# Redesigning a nanobody against a response regulator receiver protein

The target is a response regulator receiver protein from the Microgenomates group.

Target sequence: MKKILIIEDDFYIRSLYRQSFLNANYEVDEAADGDEALNLFKTRNYDIILLDIMLPRVNGLDVLRIIRSIASPKSKTSVFVMTNLGSGNETNEAMKIGANKCILKANYEPHQLVKEVDDYLLSKNTANASSQTTVPQSSS

Starting nanobody, numbered sequentially along the chain: QVQLVESGGGLVRTGGSLRLSCAASGSGASILFAKWYRQAPGLQREWIATIHNEVFEFYASSVEGRFTGSRENEETVYLYLNNLEPEDTAVYYCEVVIRRTYETYWGQGTQVTVSS

Predicted complex (target, then binder):
């Protein structure tokens, strides 16, 4: 039904997320590094991407920069950036590049992360329906 | 500091091919990714490709299958233009994002003219 890409190099964390989203009836693809993620992104469509900032050999935010670099509807794919650090600098940078939300991993058990994603996708669908409304008539 | 030069344009007949080059030079000239654009006379600039590495190359539908990008190295990106048509006549531009600074740079453009 809904399709998610989980980009996380840690096998145990990635496996926990995979199982939680499978249990929530998501179709799940996984990537352990940036190139694997970009190849999947190029060839498939996702409702949301979970992107760990800490990837081997590459800054995870570079993956986000590349995803946002194309002039295609795919460039608007929703991305949650996952971080171990509570620093506001990483959060601000991720949002500036175009992350839709930043998640501090320590604050979320896998089922809570599923709820965050579900709530976001529901609210995005509601916002998309509202964004079809033209500029309102001036009341003055 | 970083300077960007496009080259490789020229006059070519319909069905011909060209190789465009986008080369960065100067201190810290390591390209994270390059975006190719073109601007035909009287039209707005059109994005046509983003080139990161061998794994990620993404193309506008108008050029997919005919244009192919590649990396020579950290400082140079190519765009191969194949099976050219008169409608491909435009100035071609390269915009790069530099790996360490994430600053963007544009080249001066290189003219491609396709004759019938």
């Amino acid at each position: 039904m809904k399709k998610i890409l989980i980009i996380e190099d840690d096998f145990y964390i990635r496996s926990l997320y995979r199982q939680s989203f499978l249990n929530a009836n998501y179709e799940v693809d996984e990537a352990a590094d940036g190139d694997e993620a970009l190849n999947l992104f190029k060839t498939r469509n996702y409702d949301i991407i979970l992107l760990d900032i800490m990837l081997p050999r590459v800054n995870g935010l570079d993956v986000l920069r590349i995803i946002r670099s194309i002039a295609s509807p795919k460039s608007k794919t929703s991305v949650f950036v996952m971080t171990n650090l509570g620093s506001g600098n990483e959060t601000n940078e991720a949002m500036k590049i175009g992350a839709n939300k930043c998640i501090l991993k320590a604050n979320y058990e896998p089922h809570q992360l599923v709820k965050e994603v579900d709530d976001y996708l529901l609210s995005k669908n509601t916002a998309n329906a509202s964004s079809q409304t033209t500029v309102p008539q001036s009341s003055s | 500091q970083v300077q960007l030069v496009e080259s490789g344009g020229g006059l070519v007949r319909t069905g011909g091919s060209l190789r465009l080059s986008c080369a960065a030079s100067g201190s810290g000239a390591s390209i994270l990714f390059a975006k190719w654009y073109r601007q035909a006379p009287g039209l707005q600039r059109e994005w046509i490709a983003t080139i990161h590495n061998e794994v990620f190359e993404f193309y506008a539908s108008s050029v997919e299958g005919r244009f192919t990008g590649s990396r020579e190295n950290e400082e140079t990106v190519y765009l191969y233009l194949n099976n050219l048509e008169p409608e491909d006549t435009a100035v071609y531009y390269c915009e790069v994002v530099i790996r360490r600074t994430y600053e963007t740079y544009w080249g001066q453009g290189t003219q491609v003219t396709v004759s019938s």

All structures and binding outcomes here are computed predictions, not measurements.

## Round 1: F56R

With F56R in CDR2, the nanobody is predicted to bind far worse than the starting design, our first reference. Its Phe56 nestles among the target's Leu38, Phe41, Lys42, Ile66 and Ile70, while the arginine variant finds no reliable binding mode. This largely hydrophobic patch is probably a costly place to bury a charge.

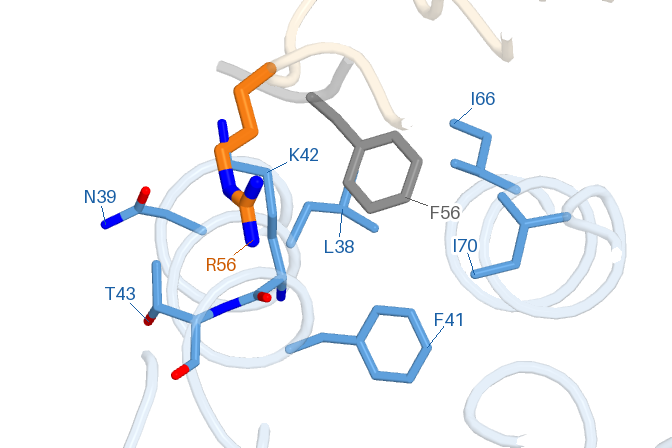
F56R laid onto the earlier design's pose, with the old side chain in gray, the new one in orange and target residues including Leu38, Phe41, Ile66 and Ile70 in blue. Here and below, any dashes link polar atoms that lie close in one sampled model; some don't hold up in repeat predictions, and the text doesn't count them.

## Round 2: F56L

F56L comes out far behind in the prediction. Leucine keeps the position hydrophobic, yet the model can no longer place the nanobody with any certainty. Greasiness alone seems insufficient: the patch around the target's Leu38 and Phe41 may need the size and flat shape of a ring.

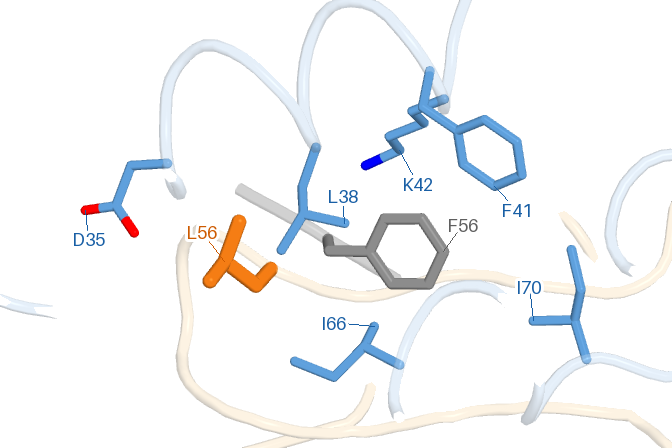
F56L beside the target's Leu38, Phe41, Lys42, Ile66 and Ile70.

## Round 3: F58Y

The CDR2 change F58Y outperforms the reference in silico and is carried forward. Phe58 lies against the target's Lys42, Ile70, Ser72 and Lys74, and tyrosine keeps all but the Ser72 contact. Its hydroxyl may suit the polar surroundings of the lysines, but no new hydrogen bond appears to explain the gain.

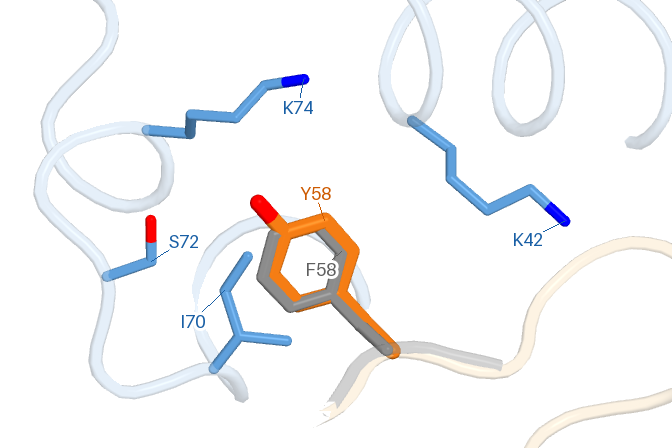
F58Y with the target's Lys42, Ile70, Ser72 and Lys74.

## Round 4: V55E

V55E, also in CDR2, is predicted to bind far worse. Val55 rests on the target's Asp35 and Asn39, and its backbone hydrogen-bonds to the target's Lys42. With glutamate, no convincing complex emerges. A likely contributor is repulsion between the new carboxylate and Asp35.

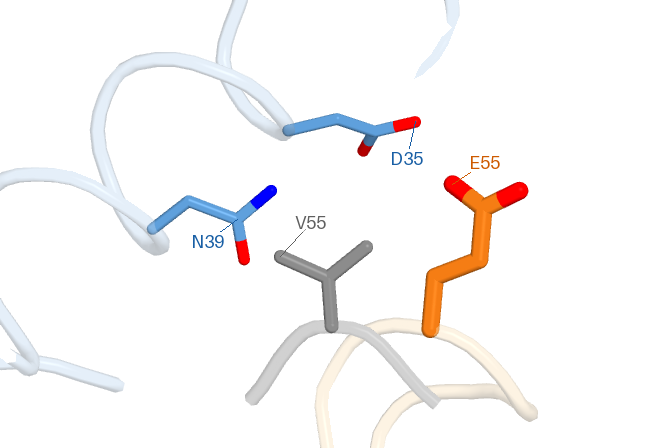
V55E next to the target's Asp35 and Asn39.

## Round 5: L32N

In CDR1, L32N underperforms the reference in silico by a wide margin. Leu32 leans on the target's Asp62, and with asparagine there the nanobody's placement becomes uncertain. That modest contact hardly explains so large a loss, though leucine might also help shape its own loop.

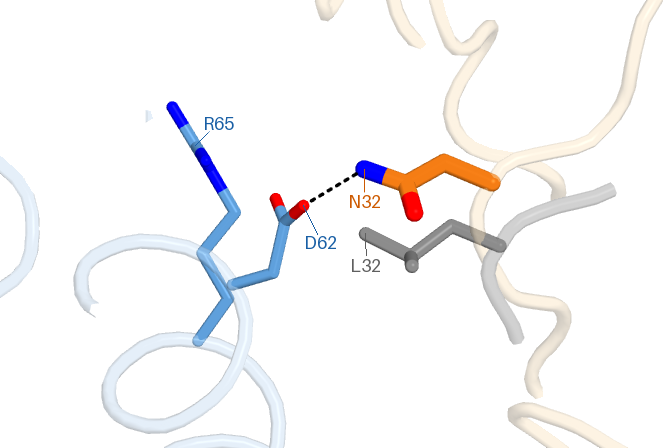
L32N near the target's Asp62 and Arg65.

## Round 6: H52Y/T104E

H52Y/T104E comes out ahead in the prediction, and both changes join F58Y in the reference. In CDR2, His52 touches the target's Ile66, whereas the larger Tyr52 also reaches Leu38, covering more of the hydrophobic patch. Position 104, in CDR3, makes no lasting contact as either threonine or glutamate. The added packing is a plausible cause, but the changes arrive together, so neither can be given the credit.

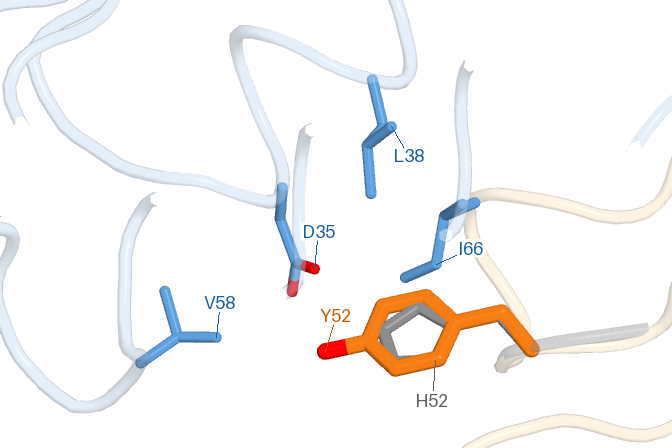
H52Y among the target's Asp35, Leu38, Val58 and Ile66.

## Round 7: V55I

V55I is predicted to bind about as well as the reference, so valine stays. Isoleucine makes the same contacts with the target's Asp35 and Asn39 and keeps the backbone hydrogen bond to Lys42. There appears to be room for a slightly larger branched side chain, but no reward for it.

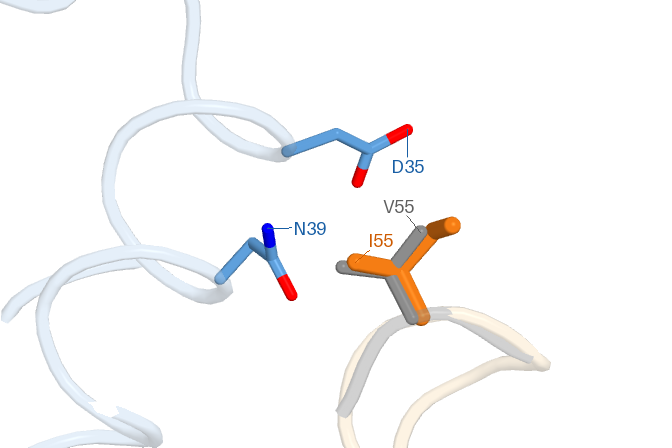
V55I alongside the target's Asp35 and Asn39.

## Round 8: Y58Q

Y58Q falls far behind in the prediction. Where Tyr58 spans the target's Lys42, Ile70 and Lys74, glutamine reaches only Ile70. Elsewhere, the nanobody's framework residue Trp47 loses touch with that same isoleucine, and its Thr50 loses a hydrogen bond to the target's Ser69. The ring may therefore help seat the neighboring part of the interface.

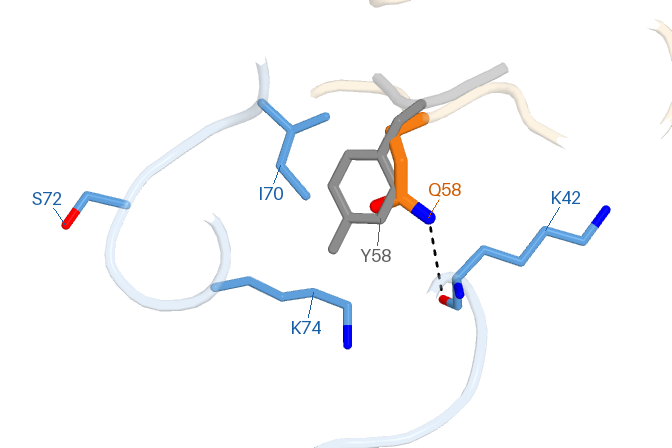
Y58Q facing the target's Lys42, Ile70, Ser72 and Lys74.

## Round 9: V55K

The V55K variant is predicted to bind worse. Lysine retains the contact with the target's Asp35 and the backbone hydrogen bond to Lys42, but gives up Asn39. A positive charge near aspartate might look attractive, yet no salt bridge appears. It costs less than glutamate does, but the site seems to prefer a compact, nonpolar side chain to either charge.

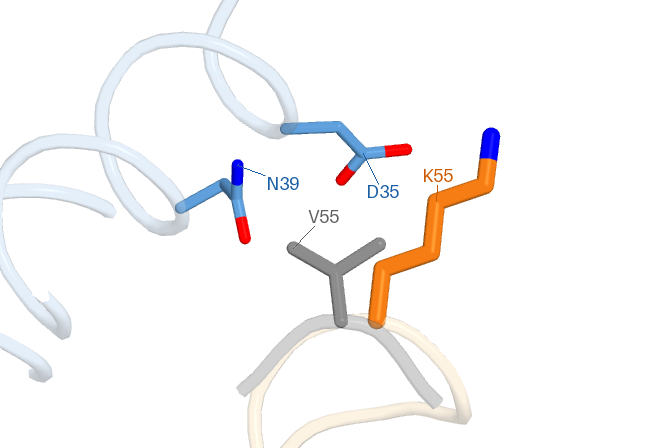
V55K beside the target's Asp35 and Asn39.

## Round 10: F56P

F56P heavily underperforms the reference in silico. The ring that sits among the target's Leu38, Phe41, Ile66 and Ile70 is gone, and the model settles on no dependable arrangement. Proline may also distort the CDR2 backbone, although the arginine and leucine results suggest that losing the ring is damaging enough.

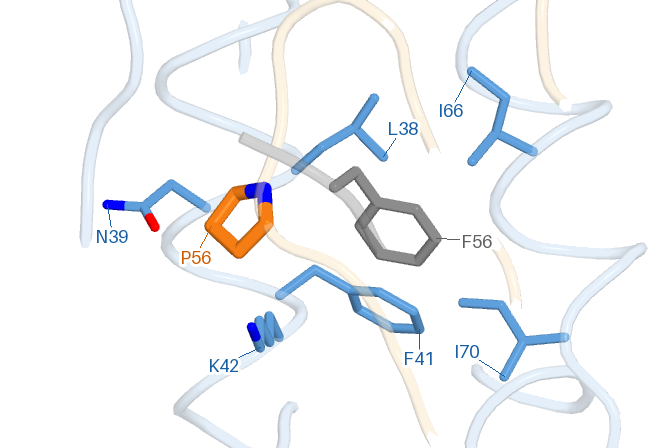
F56P with target residues including Leu38, Phe41, Lys42, Ile66 and Ile70.

## Round 11: V97L

With V97L in CDR3, the nanobody is predicted to bind better, and this version becomes the reference. Val97 has no persistent contact with the target, while the longer leucine just grazes the target's Arg65. So faint a touch is a thin explanation. Leucine might also fill space at the rim of the interface or support the loop.

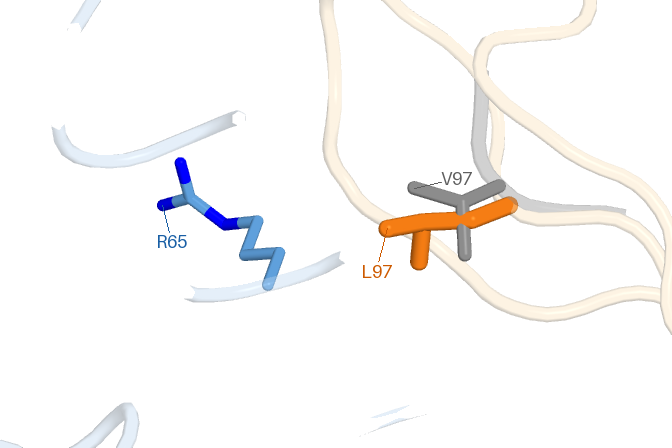
V97L near the target's Arg65.

## Round 12: Y58S

In the prediction, Y58S comes out far behind. Serine stays in touch with the target's Ile70 but loses Lys42 and Lys74. An aromatic ring can lie along the hydrocarbon stems of lysines, and a short polar side chain presumably offers too little surface to do so.

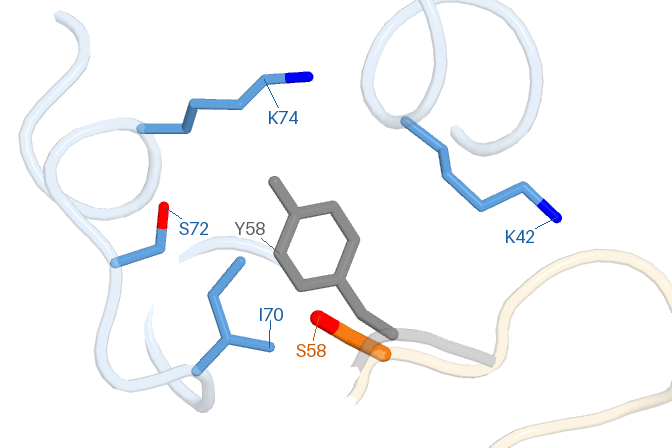
Y58S set against the target's Lys42, Ile70, Ser72 and Lys74.

## Round 13: F33Y/Y52V

The pair F33Y/Y52V underperforms in silico, and neither change is kept. In CDR1, Tyr33 preserves phenylalanine's contacts with the target's Arg65, Ile66 and Ser69, and the nanobody's Leu32 gains a contact with Arg65. Val52 still meets the target's Ile66 but no longer reaches Leu38. That lost packing could be the cause, though a penalty from the new hydroxyl at position 33 cannot be excluded.

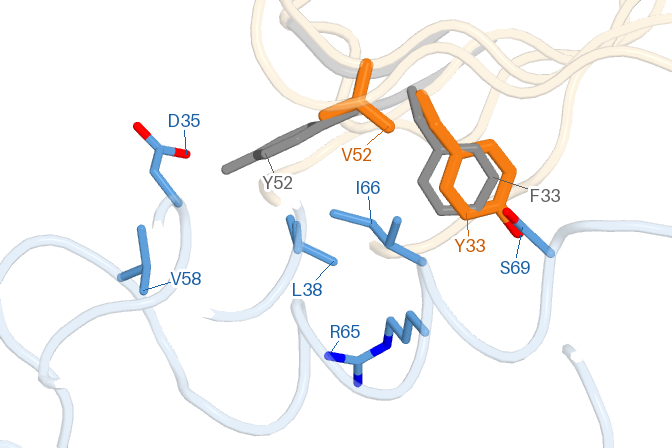
F33Y/Y52V with target residues including Leu38, Arg65, Ile66 and Ser69.

## Round 14: Y102H

Y102H, in CDR3, comes out about level in the prediction, so the reference keeps tyrosine. Tyr102 hydrogen-bonds to the target's Asp62 and lies against both Asp62 and Arg65. Histidine hydrogen-bonds to both but packs only against Arg65. The extra polar interaction may roughly offset the reduced packing.

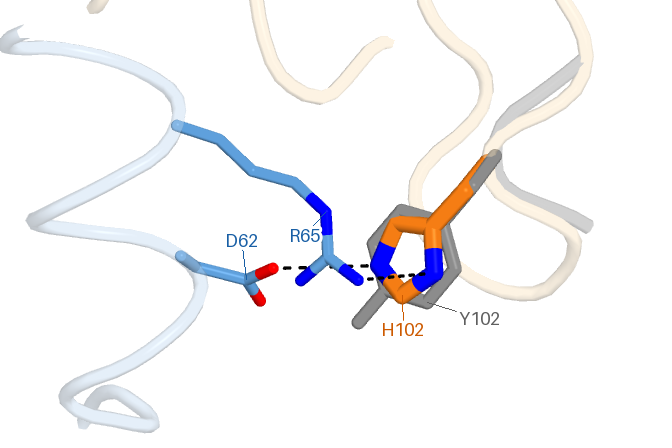
Y102H next to the target's Asp62 and Arg65.

## Round 15: Y58E

Y58E is predicted to bind far worse. Tyr58 contacts the target's Lys42 and Lys74, which could in principle pair with glutamate, but the variant yields no trustworthy bound structure. Opposite charge apparently cannot replace the ring's packing against those lysines and the target's Ile70.

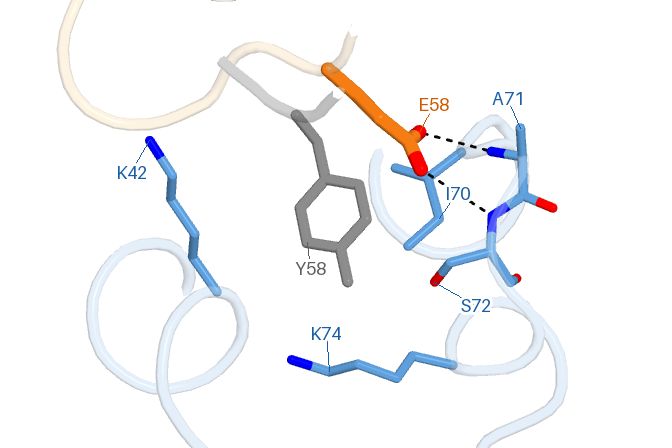
Y58E among the target's Lys42, Ile70, Ala71, Ser72 and Lys74.

## Round 16: F33E

F33E trails the reference by a large margin in silico. Phe33 covers the target's Arg65, Ile66 and Ser69 along a helix, and with glutamate the docking becomes uncertain. Any attraction to Arg65 is probably outweighed by losing the ring and putting a charge beside Ile66.

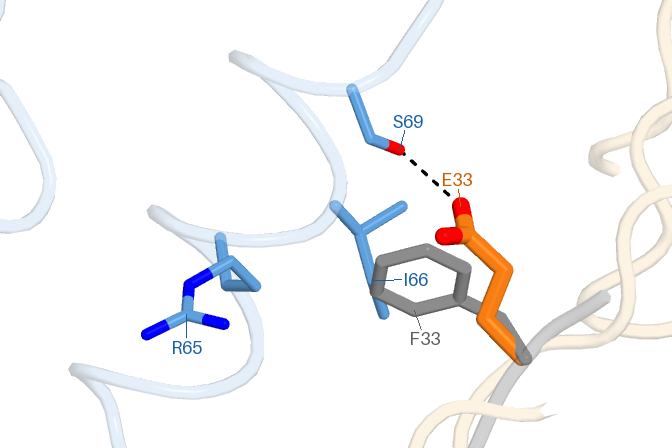
F33E facing the target's Arg65, Ile66 and Ser69.

## Round 17: F33V

F33V comes out behind in the prediction. Valine only brushes the target's Ser69, losing phenylalanine's contacts with Arg65 and Ile66. The setback is milder than with glutamate, suggesting that nonpolar character helps here but that the side chain also needs reach.

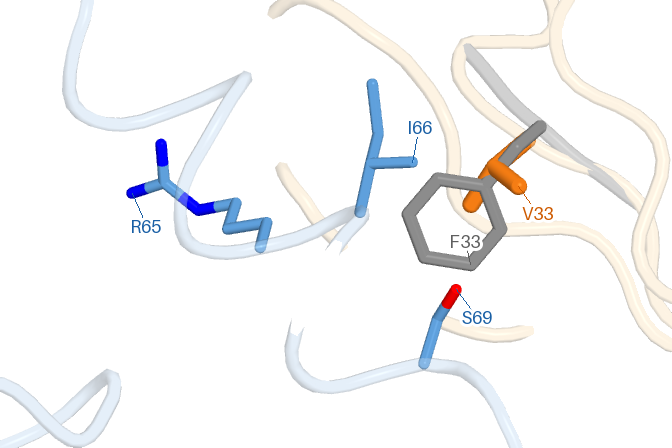
F33V beside the target's Arg65, Ile66 and Ser69.

## Round 18: Y58A

With Y58A, the nanobody is predicted to bind worse. Alanine loses tyrosine's contacts with the target's Lys42 and Lys74 and scarcely reaches Ile70. It still costs less than glutamine, serine or glutamate, which the contacts do not explain. Perhaps those residues add a penalty for holding a polar group near Ile70, on top of the missing ring.

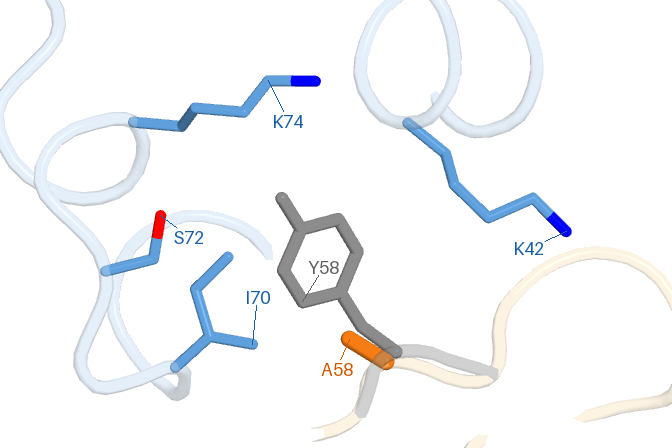
Y58A with the target's Lys42, Ile70, Ser72 and Lys74.

## The best design and what this target wants

The best design is the reference set in round 11. It carries H52Y/F58Y/V97L/T104E and is predicted to bind far better than the starting nanobody, with an interface the model places confidently.

Final sequence: QVQLVESGGGLVRTGGSLRLSCAASGSGASILFAKWYRQAPGLQREWIATIYNEVFEYYASSVEGRFTGSRENEETVYLYLNNLEPEDTAVYYCEVLIRRTYEEYWGQGTQVTVSS

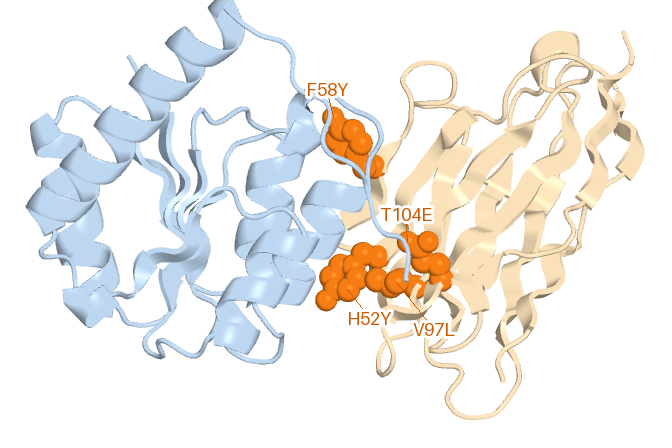
The whole final complex, with the target in pale blue, the nanobody in pale orange and the side chains that differ from the start as orange spheres.

Above all, the predictions favor aromatic side chains over the target's hydrophobic patch of Leu38, Phe41, Ile66 and Ile70. The nanobody's Phe56 sits at the center, where even leucine is a poor substitute. Its Phe33 covers the target's Arg65, Ile66 and Ser69, and its position 58 needs a ring, preferably tyrosine, against the target's Lys42, Ile70 and Lys74. Tyrosine at nanobody position 52 extends the coverage to Leu38, though the evidence for it comes only from paired changes.

Around this core, the predictions favor valine or isoleucine at nanobody position 55 and leucine at 32 and 97. At 102, either tyrosine or histidine supplies a hydrogen bond to the target's Asp62. The nanobody's Lys35, Trp47, Thr50 and Asn53 also contact the target, with Thr50 hydrogen-bonding to the backbone of the target's Ser69 and Asn53 to its Asp35, but their preferences are untested.

The changes to avoid, by these predictions, are removing the rings at nanobody positions 33, 56 and 58, putting asparagine at 32, and adding charge at 55 or 56. A nearby opposite charge on the target is a poor reason to give up packing: F33E, V55K and Y58E all make that trade, and all are predicted to weaken binding.